Mutating a helical minibinder against a bacterial PilZ domain

The target is the atypical PilZ domain-containing protein of a bacterial cyclic di-GMP receptor, and the binder is a 76-residue miniprotein.

Target sequence: MNEGLLCECRMPLVWRAAAPDEDTRQAMMREAALLLTAINQMEGGHETEPGADNRRLDRLEAKLDLALHLLARALEATAPGEARRVRLGAEVVEWEETDAPAAGAALVLELRPSEALPLTLKLPAVALAPMAGLARAGLAGVSEALNDALVQFVFRRHRQAIRARVG

Starting binder sequence: SQAKKNRAHVKILQKRLFSQTRQLVDIVEENGGGLTKDNMKLFKFIGDLLADIKVDLDEVAEHVEELIAEEEAAAN

Co-folded model of the target and the binder:
Amino acid sequence: MNEGLLCECRMPLVWRAAAPDEDTRQAMMREAALLLTAINQMEGGHETEPGADNRRLDRLEAKLDLALHLLARALEATAPGEARRVRLGAEVVEWEETDAPAAGAALVLELRPSEALPLTLKLPAVALAPMAGLARAGLAGVSEALNDALVQFVFRRHRQAIRARVG
Amino acid sequence: SQAKKNRAHVKILQKRLFSQTRQLVDIVEENGGGLTKDNMKLFKFIGDLLADIKVDLDEVAEHVEELIAEEEAAAN
């Protein structure tokens, strides 16, 4: 069961009560997936697989789309809030909070999971009941692309944490 | 042919790459001493990404031209 796998680190995070309309929510999920894919590529190392030219060109086009998006936003926004303990999973986010959102509330989370590539992700979420002194939010309604990027990120960071403990 | 379609796609991406590289340079020059550490990290990442794209795109462009040459030789 992958829904329970969490990676823990300190990262800037803020939340706000918000229920974006469907068009805005889809745009947010597309952007979050794009940015998290960039973080996964940067942190996961270079991957060069041979492939058909048309597929290579599609991947290169996606990379140019990313570069253009980042150029458009390069001078925006500082870190979202103070760094705090965050436990990030593909289906749930938990974080240190003094004033947790009410269970069932629609939220937007803003967080910055990589210091090396300081991109702020905006995640639509639904508040869950706090547990063990942590606020919680569910990500079950996110797109497949965003879920896949989250799974990849969490799995990689979890393996890195295990490797660091043993090694 | 698929190779000729790919050549057209290469040319589009080459034009985009040139334009985005110029845009990056312009932004950095216009904002010079006002860039934060986070801005610099992002601009470095973008520059490295565009450089990697150029290497890969040049490789695909070369391969596409080889395939087209082979197609034209086989047709004659």

The site runs mainly along a target helix from D53 to L75. It is lined with leucines, among them L57, L60, L64 and L71, and bordered by charged residues such as R56, E61, K63 and D65. A loop carrying L117 and P118 adjoins it. The binder lays two helices along this surface.

Nothing here is measured in the lab: both the structures and the effect of each mutation come from computer prediction. Each mutant is made from the running best and compared with it, beginning with the starting design.

L to I at position 57, in the binder's second helix, is predicted to be harmless. The leucine rests against target L60, whereas the isoleucine only grazes it. Binder I53 and D56 also cover L60, which may be why a looser fit costs nothing apparent. The starting design remains the running best.

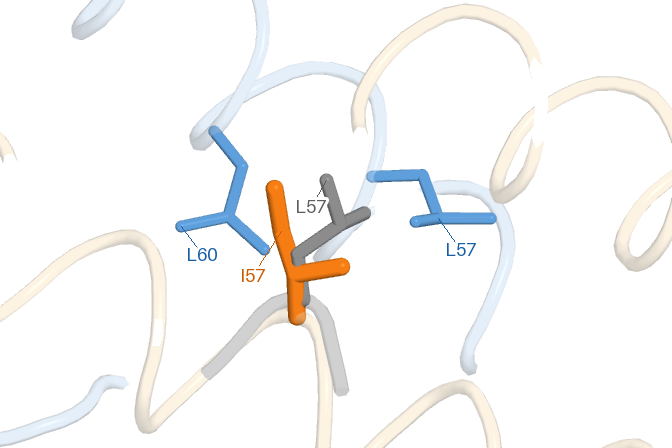
L to I at position 57 beside target L57 and L60, with the old side chain in gray, the new one in orange and target residues in blue. Here and below, any dashes link polar atoms that lie close in one sampled model; the text counts only contacts that most of the models share.

L to N at position 67, toward the end of the same helix, is computed to be neutral. The leucine hardly reaches target D53, and the asparagine forms a hydrogen bond with it. An amide suits a carboxylate neighbor, but at the edge of the site it probably just replaces water. The mutation is not kept.

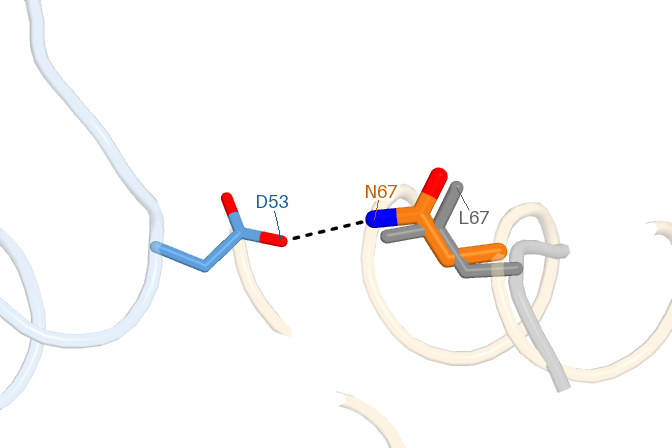
L to N at position 67, with target D53.

With Q to Y at position 20, in the first helix, the calculation shows no real preference. The glutamine hydrogen-bonds to the backbone of target L64 and touches L68. The tyrosine gives up that bond and spreads over L64, L68 and L71, while binder Q23 loses its contact with L71. The gains and losses seem to cancel, and glutamine stays.

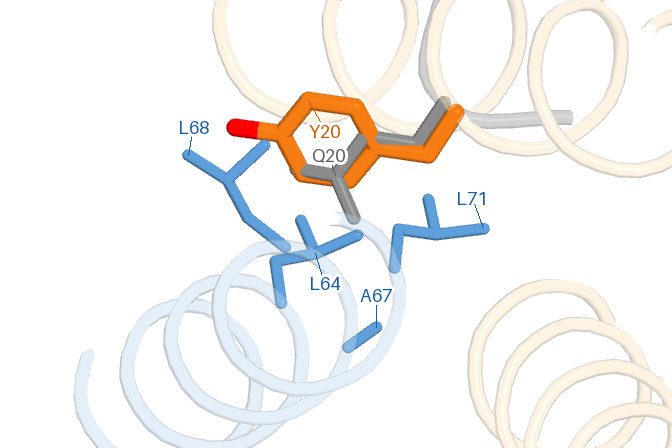
Q to Y at position 20, among target L64, A67, L68 and L71.

L to Q at position 49, midway along the second helix, performs about as well in silico as the running best. The leucine lies against target K63, L66 and A67. The glutamine leaves all of them and merely brushes target Q41, and binder L50 loses A67 too. The contacts do not explain why this is tolerated. Leucine is retained.

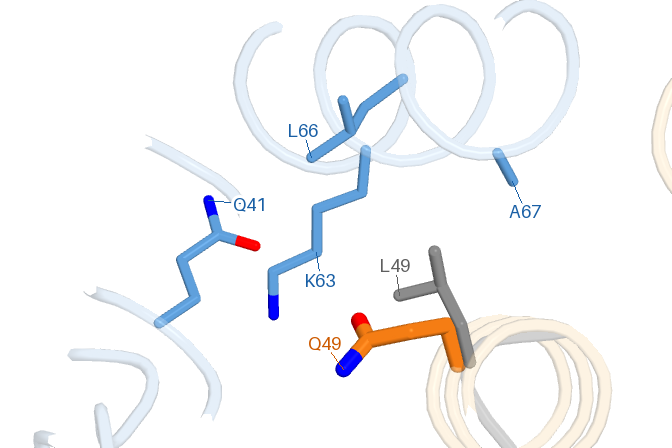
L to Q at position 49, near target Q41, K63, L66 and A67.

L to A at position 67 is predicted to be harmless. The leucine's marginal touch on target D53 disappears, and the alanine makes no lasting contact with the target. Since leucine, asparagine and alanine fare alike, this side chain probably contributes little to the interface. The running best is unchanged.

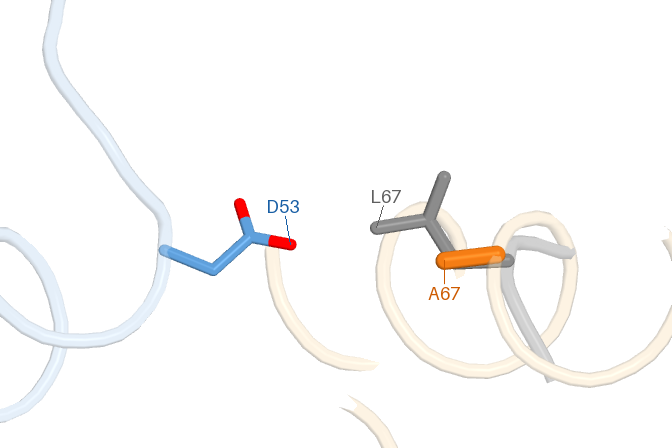
L to A at position 67, with target D53.

D to A at position 38, near the start of the second helix, is computed to be favorable. The aspartate forms a salt bridge with target R112 and touches P118. The alanine instead sits against A77 and T78, in the loop that follows the target helix. Its neighbors adjust: binder L42 trades P118 and L119 for L70, F45 gains P118, and K41 loses its hydrogen bond to the backbone of target E115. A small, uncharged side chain may let this end of the binder settle toward the target helix, a fit apparently worth more than the salt bridge. This mutant becomes the running best.

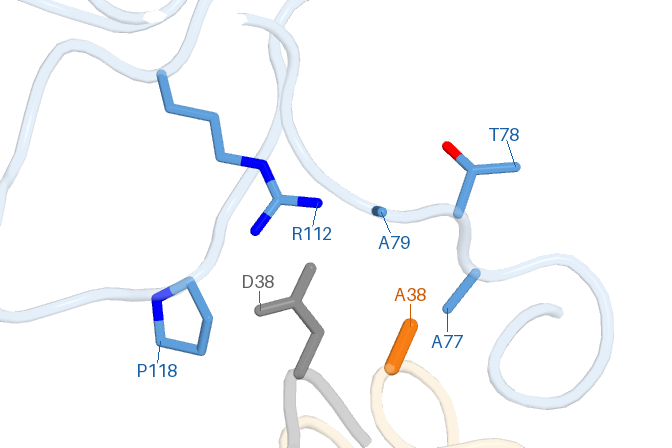
D to A at position 38, with target A77, T78, A79, R112 and P118.

D to E at position 56, in the second helix, makes no appreciable difference to the prediction. The aspartate touches target L60. The longer glutamate keeps that contact and reaches target R56 and R59, forming salt bridges with both. The charges are well matched, but exposed ion pairs compete with water and may add little. It is not carried forward.

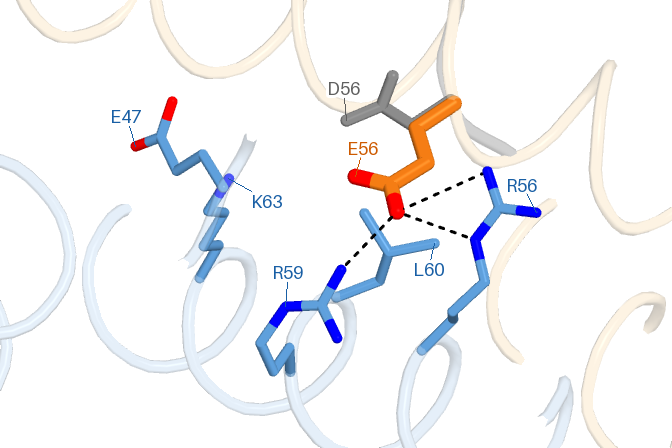
D to E at position 56, near target R56, R59, L60 and K63.

Q to E at position 20 is neither favored nor disfavored by the calculation. In the running best, the glutamine bonds to the backbone of target L64 and touches L68 and L71. The glutamate lies against L64 and L68, with a modelled hydrogen bond to the L68 backbone. Binder R16 takes over the bond to L64, and Q23 loses L71. With amide, aromatic and acidic side chains all accepted, the position looks permissive, and glutamine stays.

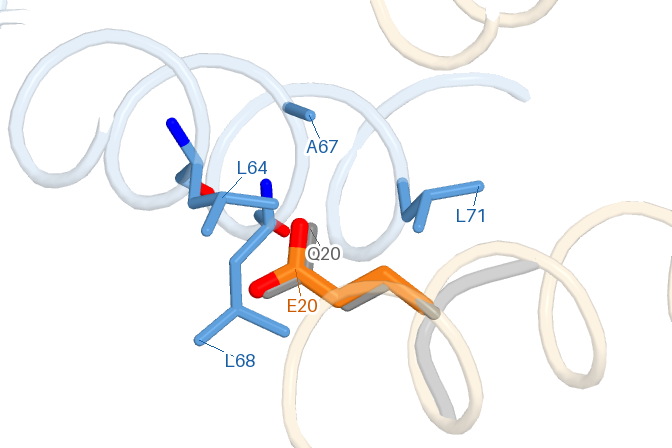
Q to E at position 20, among target L64, A67, L68 and L71.

L to T at position 24, in the first helix, is predicted to be very harmful. Both side chains touch target L71, but the surroundings change. Binder I27 and F43 gain contact with L71 as Q20 shifts from it to L64, while N31 loses target L75 and A38 loses A77. Threonine is shorter, more polar and branched at its beta carbon, so it may fit poorly against L71 and disturb the packing nearby. The mutation is discarded.

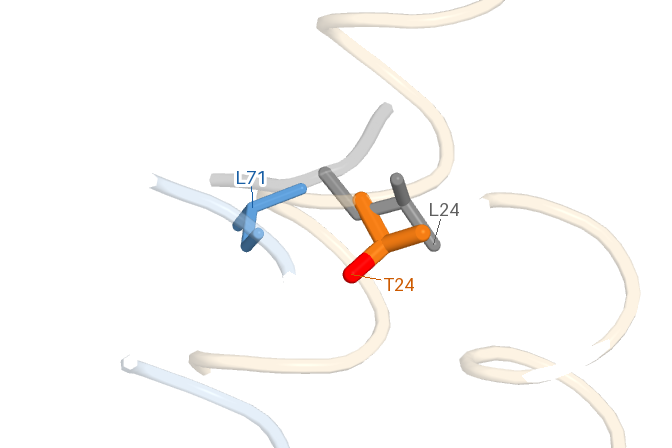
L to T at position 24, against target L71.

I to T at position 53, in the second helix, is computed to be neutral. The isoleucine touches target L60, K63 and L64, and the threonine holds both leucines while letting go of K63. Binder D56 picks up a salt bridge with K63, and R16 and Q20 gain contacts with L64. Threonine resembles a shortened isoleucine and seems to preserve enough of the fit. Isoleucine remains in the running best.

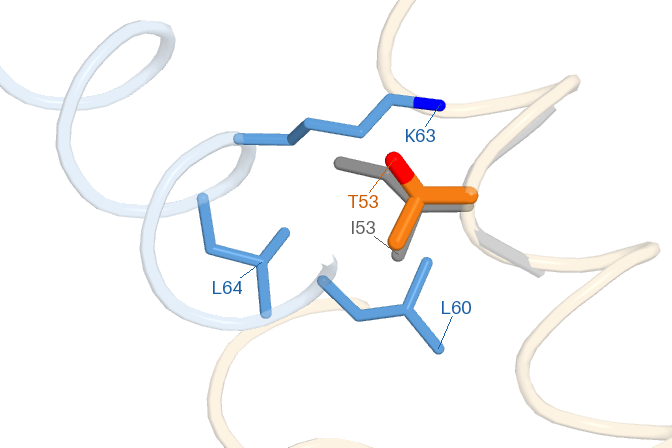
I to T at position 53, with target L60, K63 and L64.

The mutant with R to K at position 16, in the first helix, is expected to bind about as well as the running best. The arginine forms salt bridges with target E61 and D65 and leans on L64. The lysine keeps only the bridge to E61, while binder Q20 adds contact with L64 and a hydrogen bond to the L68 backbone. A positive charge paired with E61 may be enough here. Arginine is retained.

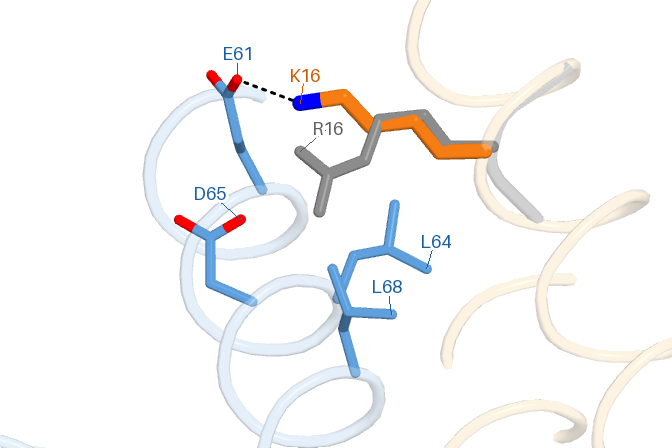
R to K at position 16, near target E61, L64, D65 and L68.

N to Q at position 39, early in the second helix, outperforms the running best in silico. The asparagine hydrogen-bonds to the backbone of target A74 and L75 and touches L75. The glutamine keeps both interactions with L75 but drops the bond to A74, and binder A38 loses A77. The contacts alone do not explain the gain. Backbone carbonyls at the end of a helix are natural partners for an amide, and the longer side chain may reach one with less strain. This mutant becomes the running best, carrying both A38 and Q39.

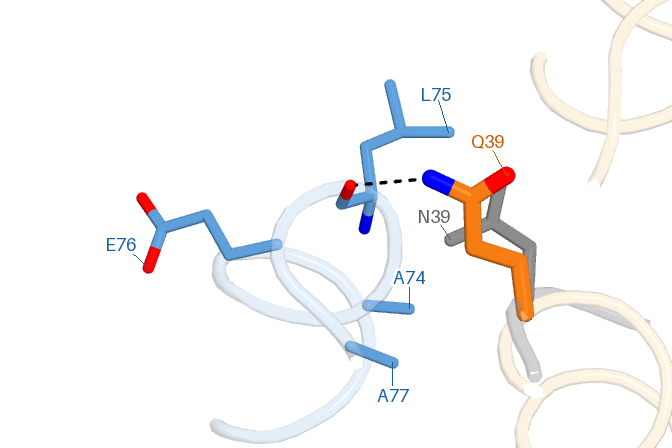
N to Q at position 39, beside target A74, L75, E76 and A77.

V to T at position 60, later in the second helix, is predicted to be harmless. The valine touches target D53, R56 and L57, and the threonine keeps D53 and L57. The two have nearly the same shape, and these partly charged surroundings can probably accommodate a hydroxyl. Valine stays.

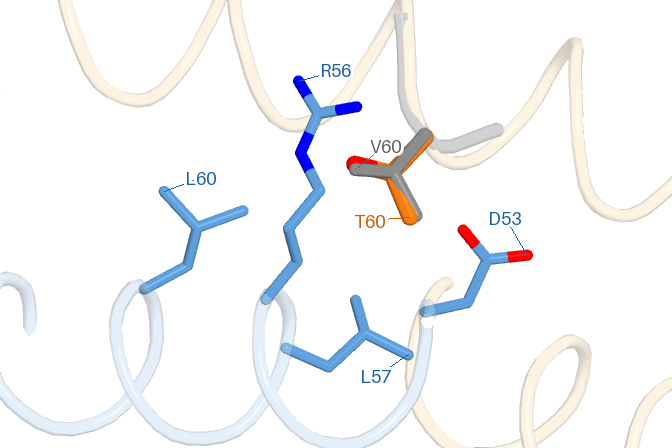
V to T at position 60, among target D53, R56, L57 and L60.

L to I at position 24 is strongly disfavored by the calculation. The isoleucine still touches target L71, but as with threonine, binder I27 and F43 gain contact with L71 while Q20 loses it. Isoleucine matches leucine in size and is just as nonpolar, so polarity cannot account for both results. What the two replacements share is beta branching, which puts bulk near the helix backbone and may keep them from meeting L71 as leucine does. Leucine is kept.

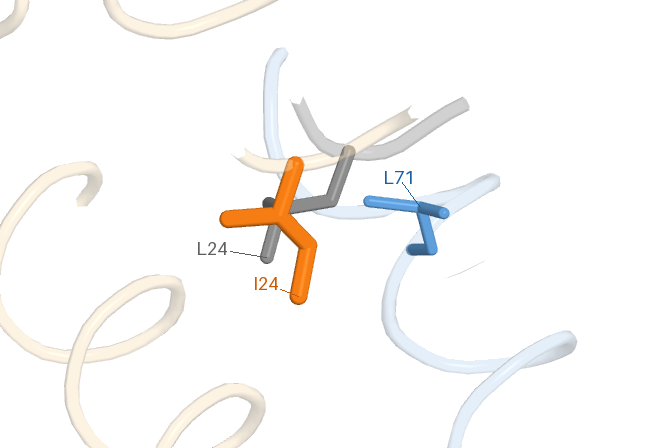
L to I at position 24, against target L71.

K to D at position 37, at the start of the second helix, is computed to be neutral. Neither side chain makes a persistent contact with the target, which probably explains why reversing the charge goes unnoticed. The running best is unchanged.

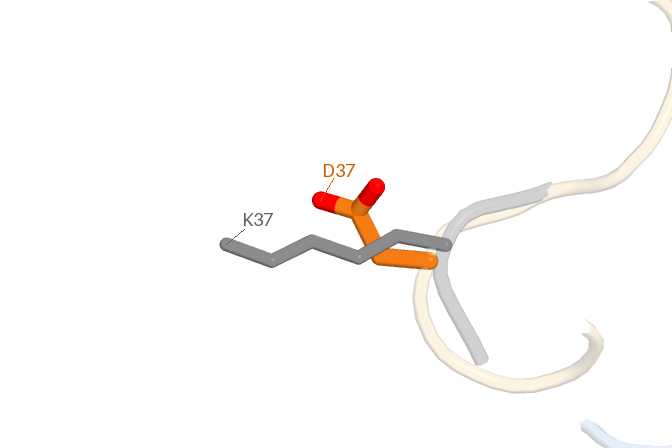
K to D at position 37, with no target residue close enough to be drawn.

The mutant with I to Y at position 53 is expected to be a much weaker binder. The tyrosine keeps the isoleucine's contacts with target L60 and K63 and hydrogen-bonds to target Q41, but it loses L64. The changes travel along the interface: binder Q20 moves from L71 to L64, L42 loses L70, F45 loses P118, and A38 gains A77 and P118. The ring is probably too large for this spot and shifts the helix, at a cost the new hydrogen bond does not repay. It is not kept.

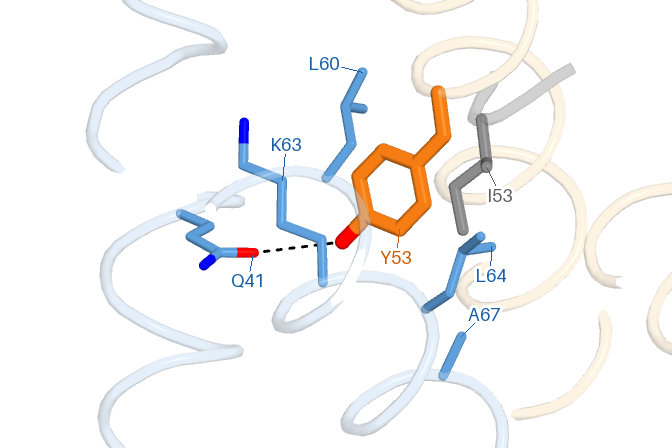
I to Y at position 53, with target Q41, L60, K63, L64 and A67.

I to Q at position 53 underperforms by a wide margin in silico. The glutamine touches target K63 and L64 but gives up L60, while binder A38 loses T78 and L49 loses K63. Polarity alone is an unlikely cause, since threonine is tolerated. The compact, beta-branched isoleucine and threonine each touch both L60 and L64, whereas tyrosine and glutamine each miss one, which suggests that spanning the pair is what counts. Isoleucine stays.

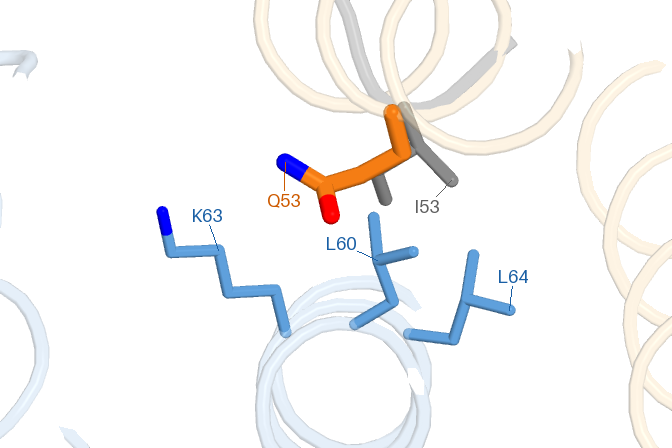
I to Q at position 53, with target L60, K63 and L64.

The best design overall carries D to A at position 38 and N to Q at position 39. It is expected to be a much stronger binder than the starting design, and its interface is predicted with confidence.

Final binder sequence: SQAKKNRAHVKILQKRLFSQTRQLVDIVEENGGGLTKAQMKLFKFIGDLLADIKVDLDEVAEHVEELIAEEEAAAN

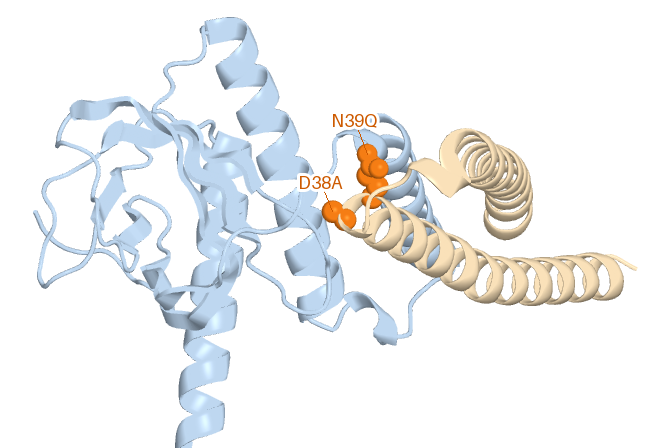
The final complex, with the target in pale blue, the binder in pale orange and the side chains that differ from the start as orange spheres.

Against this target, the predictions favor a binder that covers the leucine-rich helix with closely fitting side chains. Binder position 24 does best with leucine against target L71, and position 53 with a compact, beta-branched residue spanning L60 and L64. Where the target helix ends, the calculation prefers a small, uncharged alanine at binder position 38, beside T78, and glutamine at 39, bonded to the L75 backbone. Binder L13, L17, L42, F43, F45 and I46 supply further nonpolar contact in the model, though none is tested by mutation.

Binder positions 16, 20, 37, 49, 56, 57, 60 and 67 accept the substitutions tried, and extra hydrogen bonds or salt bridges at the rim bring no predicted gain. What the predictions argue against is beta branching at position 24, even in a nonpolar side chain, and a bulky ring or long polar side chain at position 53.